# Nanobody substitutions against a winged helix-turn-helix protein

The target is a winged helix-turn-helix domain-containing protein from Hyphomicrobiales.

Target sequence: MQPDCTCPVCGSSVTEIPVTILPERGMVVANGRFANLTGHEMLILQRLAEVFPRVLSKEAALEWMYQFNPDEEPEIKIIDVYVCKVRKKLAPIGVRIDTLWGKGYALAISSKPQIVSEAA

Starting nanobody, numbered sequentially along the chain: DVQLVESGGGLVQAGGSLGLSCAASGTFSYGGVVGWYRQAPGKQREMVATSRYMVGTRYADSAKGRFTISRDNAKNTVYLQMNSLKPEDTAVYYCNYRTLPLDNKKLSYWGQGTQVTVSS

Structure prediction before any mutation:
């Protein structure tokens, strides 16, 4: 039985799940399983992990993803598209993303994910 | 504070190839942007190639098909392979690294440059 935990952002009960993010491999590991993310999907997940347990606003996510290429900046709705894609890929490994209406998105997990840079 | 050191510049005949390297004193962040820029005498510095890990690369029209940017995060190094060199590629080539820490203060670092001279 997994222990009951409370989400620090939304107050929901969550499973204590160690989450490891391997950006160089495009990989997320949780619950003995993994998911592969594309480059943009990994960028948004990385930022969600970095601000955890705080909410990542859509504006902050857009700036993070496109600040270095502002001439290519899409409409803010693209953040919803990427979150939807990440959410679908992370659901099978037990990592949830909550929508906080009017505020943005937050990881619904018990503790801050570990971001691991792999040495060659 | 990150220091960038370019190497590999020199004199090469038109049609030849040259590989540039840029060694960093610290780790490139996953979501940061590395790139190569160049400046010919009397001209403005221009982008040649940029890379944001796993998101993709961008090339100036003048470089597409001839130049390839790559990076090795384990060695904190970014490379520019230049093939089919032309006299108009003669310039000082600069390495650049840009990142956005959580405090949202964009940081940009430049190397000292390396001279590339392409003779006809």
């Amino acid at each position: 039985m997994q222990p009951d935990c409370t989400c620090p952002v939304c107050g929901s009960s969550v499973t204590e799940i160690p989450v490891t993010i391997l950006p160089e491999r495009g990989m997320v590991v949780a619950n003995g399983r993994f998911a592969n993310l594309t480059g943009h999907e990994m960028l948004i997940l990385q930022r969600l992990a970095e601000v955890f347990p705080r909410v990542l606003s859509k504006e902050a996510a857009l700036e993070w993803m496109y600040q270095f290429n502002p001439d290519e900046e899409p409409e803010i709705k693209i953040i919803d598209v990427y979150v939807c894609k990440v959410r679908k890929k992370l659901a099978p490994i037990g990592v949830r993303i909550d929508t906080l209406w009017g505020k943005g998105y937050a990881l619904a997990i018990s503790s801050k994910p570990q971001i691991v840079s792999e040495a060659a | 504070d990150v220091q960038l050191v370019e190497s590999g510049g020199g004199l090469v005949q038109a049609g030849g190839s040259l590989g540039l390297s840029c060694a960093a004193s610290g780790t490139f962040s996953y979501g940061g942007v590395v790139g190569w820029y160049r400046q010919a005498p009397g001209k403005q510095r221009e982008m040649v190639a940029t890379s944001r890990y796993m998101v993709g690369t961008r090339y100036a029209d003048s470089a597409k098909g001839r130049f390839t940017i790559s990076r090795d995060n384990a060695k904190n190094t970014v490379y520019l392979q230049m093939n089919s060199l032309k006299p108009e590629d003669t310039a000082v080539y600069y390495c650049n690294y840009r990142t956005l820490p959580l405090d949202n203060k964009k940081l940009s670092y430049w190397g000292q440059g390396t001279q590339v001279t392409v003779s006809s």

Every structure and outcome here reflects a computed prediction of the interface, not a laboratory measurement.

## Variant 1: R52V+L100I+K106T

Problem: What happens when R52V in CDR2 joins L100I+K106T in CDR3?

Solution: The combination is predicted to be very harmful. In the starting binder, Arg52 lies against target Leu43 and Phe68 and hydrogen-bonds to the target backbone at Trp64 and Met65. Binder Leu100 and Lys106 both touch target Gln67. The variant cannot be placed reliably, and no single substitution can be blamed.

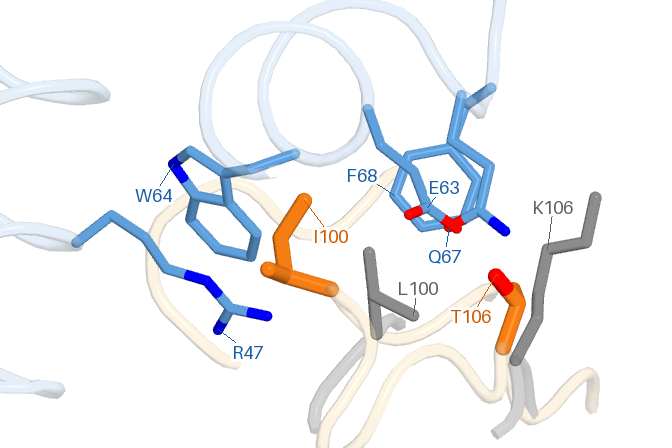
L100I+K106T overlaid on the earlier pose, with old side chains gray, new ones orange and target residues, including Trp64 and Gln67, blue. In every panel, a dashed line is a polar contact in that particular model; the text goes by what most predictions agree on, which may be fewer bonds.

## Variant 2: R52M

Problem: How does methionine alone fare in place of binder Arg52?

Solution: It comes out far behind in the prediction, with no dependable pose. Methionine is long and flexible but lacks arginine's charge and hydrogen-bond donors, so the starting design may rely on those bonds to the target backbone.

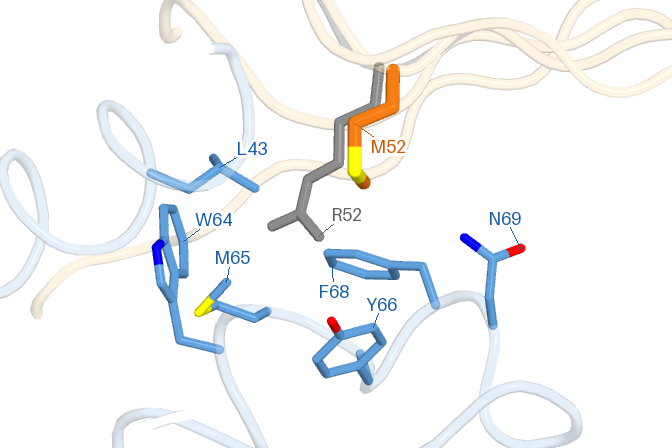
R52M overlaid on the earlier pose, near target Leu43, Trp64, Met65 and Phe68.

## Variant 3: Y30V+R52D+R58G

Problem: What follows from Y30V in CDR1 with R52D+R58G in CDR2?

Solution: They are expected to reduce affinity greatly. Originally, binder Tyr30 touches target Pro23, while binder Arg58 hydrogen-bonds to target Asn69 and forms a salt bridge with target Glu72. No clear binding mode emerges. Removing a ring and two positive charges while adding an acid may suit this surface poorly.

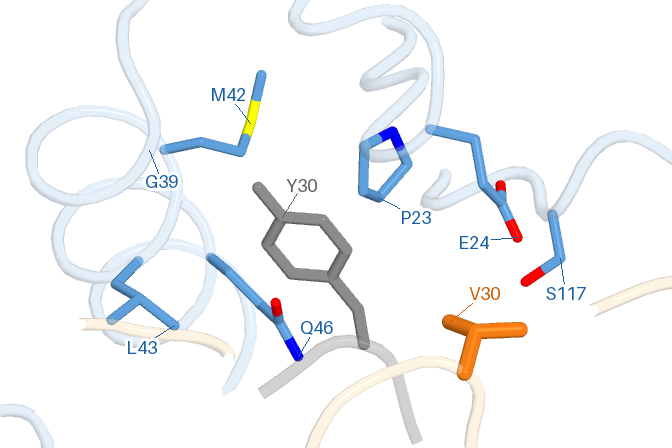
Y30V overlaid on the earlier pose, near target Pro23, Met42 and Gln46.

## Variant 4: V55I

Problem: Does one extra carbon at binder position 55, in CDR2, matter?

Solution: V55I is predicted to be helpful and enters the working design. Valine touches only target Leu43, whereas isoleucine also reaches Gly39 and His40 on the same helix. Neighbouring binder Met54 gains contact with target Met42 and Leu43. The larger hydrophobic side chain probably covers this helix more fully.

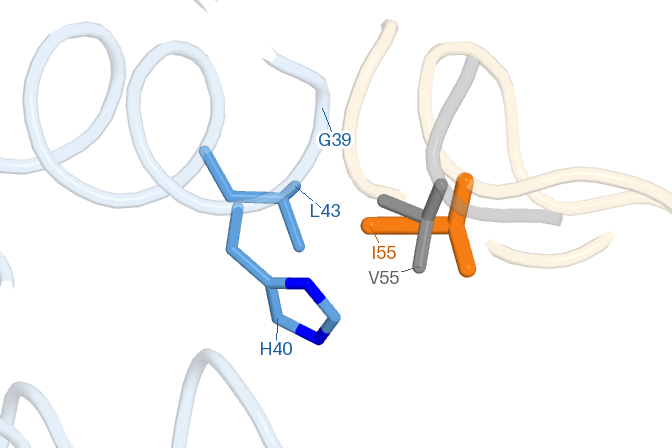
V55I beside target Gly39, His40 and Leu43.

## Variant 5: S29G+L100T+P101F

Problem: How does the working design respond to S29G in CDR1 plus L100T+P101F in CDR3?

Solution: This variant comes out far behind in the prediction. Beforehand, binder Ser29 hydrogen-bonds to target Gln46, and the backbones of binder Leu100 and Pro101 bond to target Arg47. The leucine also rests against target Glu63, Trp64 and Gln67. Lost packing or a reshaped loop could be responsible, but the new pose is too uncertain to tell.

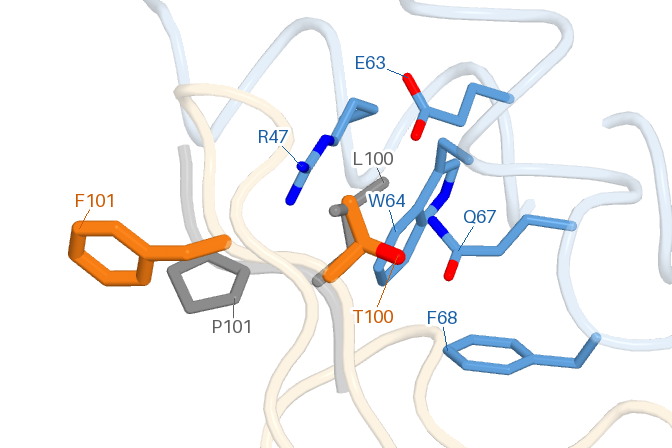
L100T+P101F overlaid on the earlier pose, near target Arg47, Trp64 and Gln67.

## Variant 6: Y30L+R98L+L100E

Problem: What is the effect of leucines at binder positions 30 and 98, with glutamate at 100?

Solution: A large reduction in affinity is expected. In the working design, Tyr30 contacts target Pro23, Glu24 and Ser117, and binder Arg98 leans on target Phe68. The variant has no trustworthy placement. One possible cost is putting an acid near target Glu63, where leucine supplied nonpolar packing.

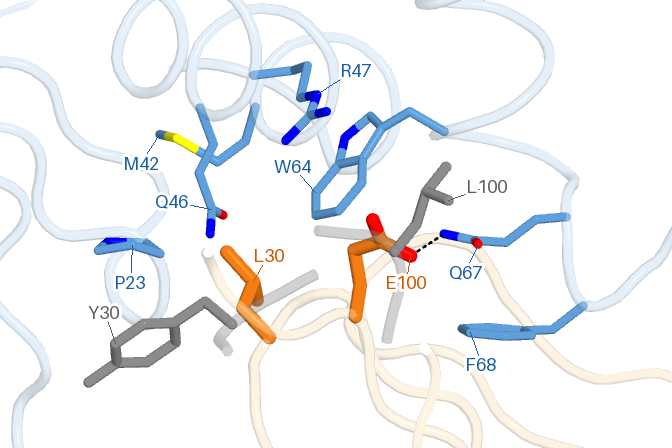
Y30L+L100E with target Pro23, Gln46, Arg47 and Trp64.

## Variant 7: L102P

Problem: What does proline do in place of binder Leu102, in CDR3?

Solution: L102P is expected to enhance affinity and is carried forward. Leucine touches target Arg47 and Glu50, while proline keeps only Arg47. Binder Met54 trades target Met42 and Leu43 for Gly26, and binder Tyr53 leaves target Pro23. These contacts do not explain the gain, though proline may stiffen CDR3 in a suitable shape.

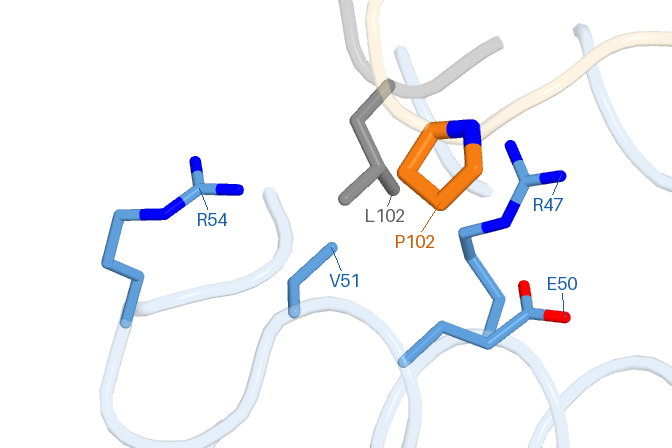
L102P beside target Arg47, Glu50, Val51 and Arg54.

## Variant 8: Y30F

Problem: What happens if binder Tyr30 loses its hydroxyl?

Solution: Y30F is predicted to be harmless, with no clear gain, so tyrosine stays. Both rings sit against target Pro23, Met42, Leu43 and Gln46, and the phenylalanine backbone adds a hydrogen bond to that glutamine. The ring appears to matter more than the hydroxyl.

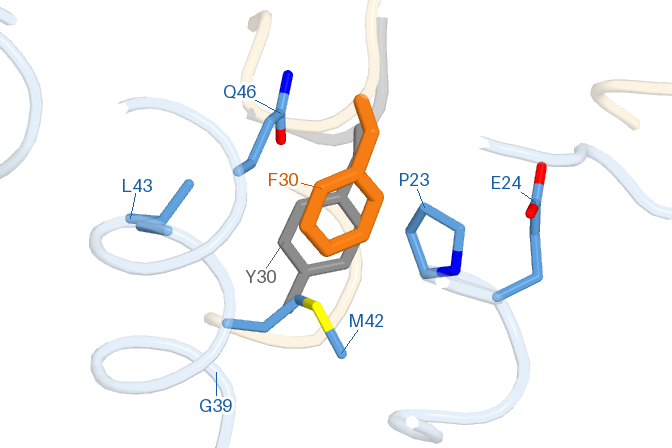
Y30F among target Pro23, Met42, Leu43 and Gln46.

## Variant 9: Y30F+R52M+P101A

Problem: How does Y30F+R52M+P101A, one substitution in each CDR, compare?

Solution: It comes out behind in the prediction. Binder Phe30 retains only target Pro23 and Gln46. Binder Met52 touches target Leu43 but loses Phe68 and the bonds to the target backbone. Binder Ala101 and Asn104 gain hydrogen bonds to target Arg47, which apparently do not make up the difference.

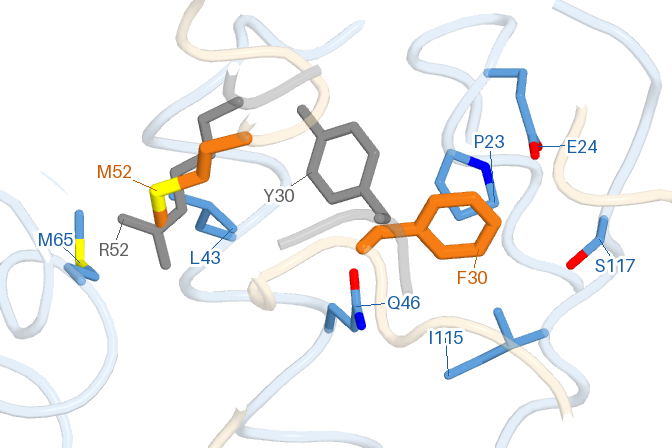
Y30F+R52M with target Pro23, Leu43, Gln46 and Met65.

## Variant 10: V33I+R52M+T99Y

Problem: What results when R52M is accompanied by V33I in CDR1 and T99Y in CDR3?

Solution: The trio comes out ahead in the prediction, and all three join the working design. Binder Thr99 only grazes target Phe68, but its tyrosine replacement rests on target Trp64 and hydrogen-bonds to target Glu50. Binder Ile33 preserves valine's contact with target Phe68, while binder Met52 hardly reaches the target.

Because R52M alone is predicted to be very harmful in the starting design, its partners or the substitutions already adopted probably compensate. The new tyrosine is a plausible contributor, but no variant isolates it.

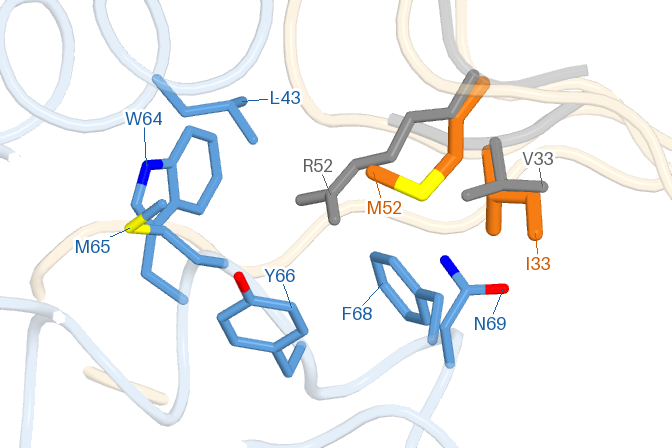
R52M+V33I near target Leu43, Trp64, Phe68 and Asn69.

## Variant 11: Y30L

Problem: How does leucine compare with tyrosine at binder position 30?

Solution: Y30L is expected to reduce affinity sharply. The tyrosine spans target Pro23, Met42, Leu43 and Gln46, with hydrogen bonds to Gln46 and the Gly39 backbone. Leucine keeps only Pro23, and binder Tyr99 loses its bond to target Glu50. This patch seems to need a broad, flat ring, since a branched hydrophobic group covers less of it.

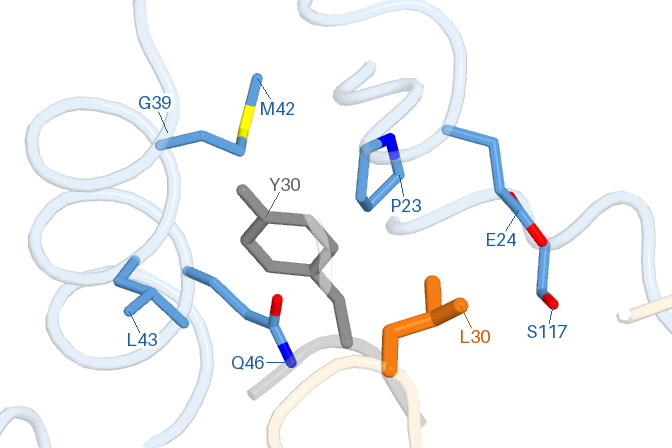
Y30L near target Pro23, Gly39, Met42 and Gln46.

## Variant 12: Y30F

Problem: How does Y30F fare in the updated working design?

Solution: It is predicted to be neutral and is not adopted. Phenylalanine gives up the hydrogen bond to target Gly39 but preserves tyrosine's packing and its backbone bond to target Gln46. Set beside Y30L, this supports aromatic shape as the important feature.

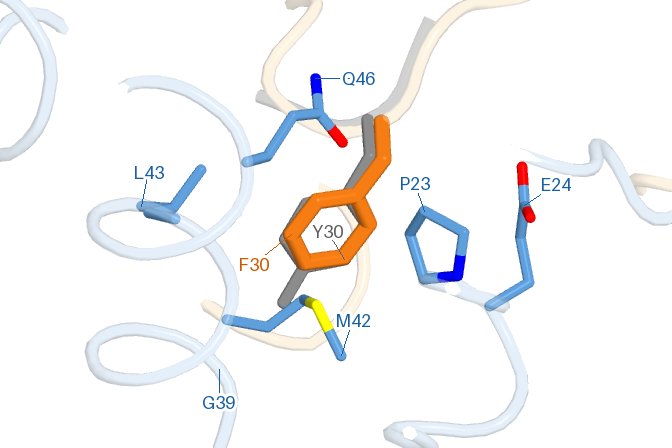
Y30F beside target Pro23, Gly39, Leu43 and Gln46.

## Variant 13: Y30F+I55V+P101G

Problem: What if Y30F comes with a return to valine at binder position 55 and glycine at 101?

Solution: Together they are predicted to be very harmful, leaving the pose unresolved. Since Y30F alone is tolerated, suspicion falls on the others. Valine may surrender contact with target Gly39 and His40, and glycine may loosen CDR3.

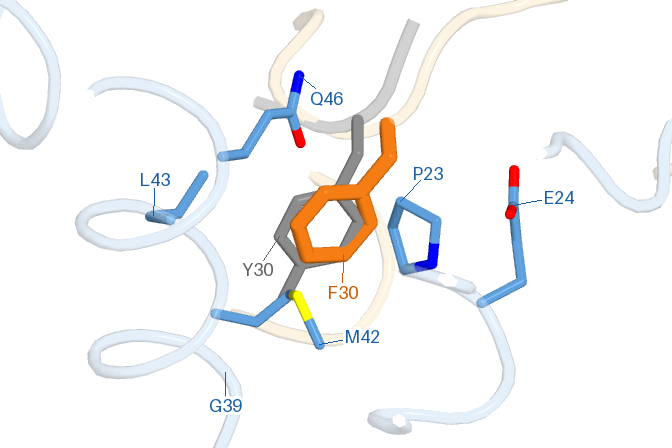
The Y30F substitution of this variant, with target Pro23, Met42 and Gln46.

## Variant 14: P101A

Problem: What does alanine alone do in place of binder Pro101, in CDR3?

Solution: P101A comes out far behind in the prediction. Proline only brushes target Arg47, whereas the alanine backbone hydrogen-bonds to it, so local contacts do not explain the loss. Elsewhere, binder Tyr30 exchanges target Gly39, Met42 and Leu43 for Glu24 and Ser117. Proline may hold a loop shape that helps seat the whole nanobody.

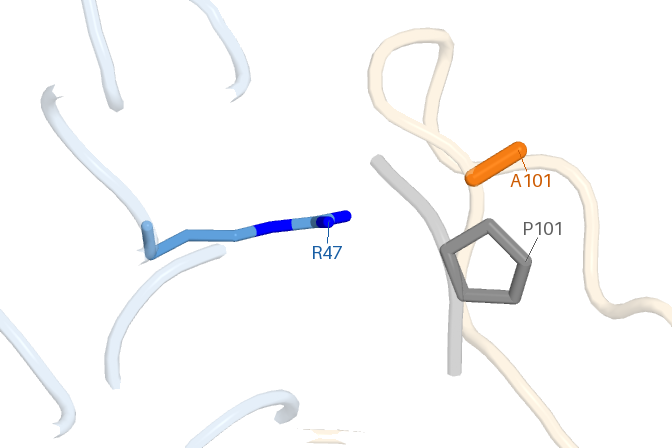
P101A beside target Arg47.

## Variant 15: T27Y+Y30I+G31R

Problem: What comes of T27Y+Y30I+G31R, all within CDR1?

Solution: Affinity is expected to fall steeply, and no reliable arrangement is found. Beforehand, binder Thr27 skims target Ser117 and Ala119, and binder Gly31 lies just within reach of target Leu43, Trp64 and Phe68. Arginine may crowd that hydrophobic spot, although losing the ring at binder position 30 could suffice.

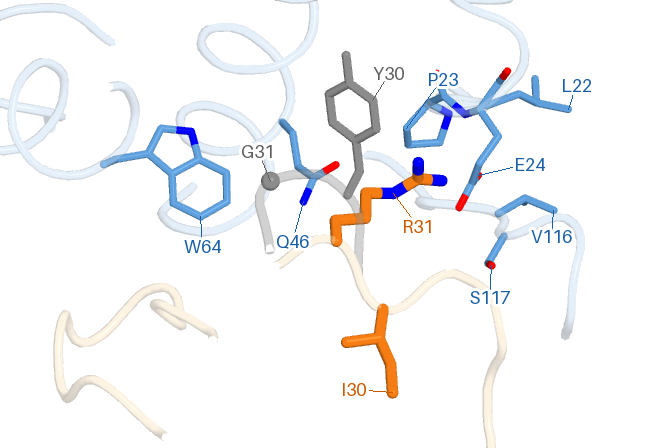
Y30I+G31R overlaid on the earlier pose, near target Pro23, Gln46 and Trp64.

## Variant 16: R98L

Problem: How does leucine fare in place of binder Arg98, in CDR3?

Solution: R98L is predicted to be harmful, so arginine stays. Both side chains lie against target Phe68, and binder Met52 gains contact with target Leu43, so the contacts offer no clear explanation. Arginine's positive charge may interact favorably with the aromatic ring.

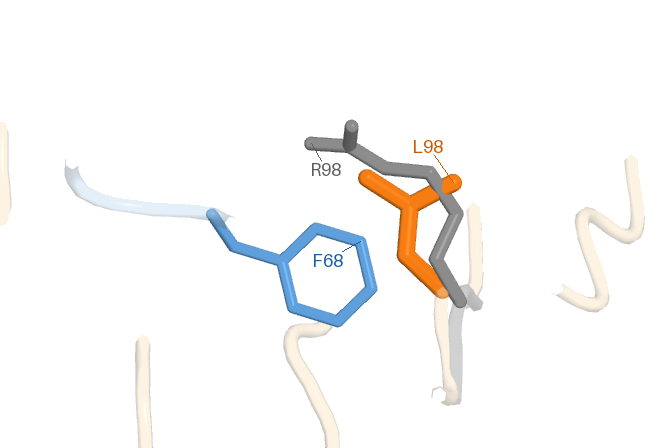
R98L beside target Phe68.

## The resulting design

The best design carries V33I+R52M+V55I+T99Y+L102P. It comes out far ahead of the start in the prediction, with moderate confidence in its modelled interface.

Final sequence: DVQLVESGGGLVQAGGSLGLSCAASGTFSYGGIVGWYRQAPGKQREMVATSMYMIGTRYADSAKGRFTISRDNAKNTVYLQMNSLKPEDTAVYYCNYRYLPPDNKKLSYWGQGTQVTVSS

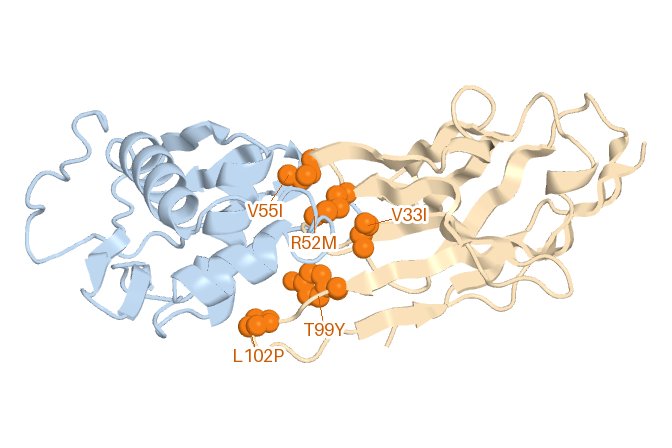
The final complex, with the target pale blue, the binder pale orange and side chains that differ from the start as orange spheres.

## What this target wants from a binder

The predictions favor an aromatic ring at binder position 30, covering target Pro23, Met42, Leu43 and Gln46. They prefer isoleucine to valine at binder position 55, against target Gly39, His40 and Leu43.

CDR3 carries much of the remaining interface. Binder Arg98 joins CDR1's Ile33 on target Phe68, binder Tyr99 reaches target Glu50 and Trp64, and binder Leu100 covers target Glu63, Trp64 and Gln67, although positions 33, 99 and 100 are never varied alone. Prolines are favored at binder positions 101 and 102, probably for loop shape.

The predictions argue against nonaromatic residues at binder position 30, leucine at 98, and alanine or glycine at 101. They also advise caution in replacing binder Leu100, and in removing binder Arg52 without support elsewhere in the interface.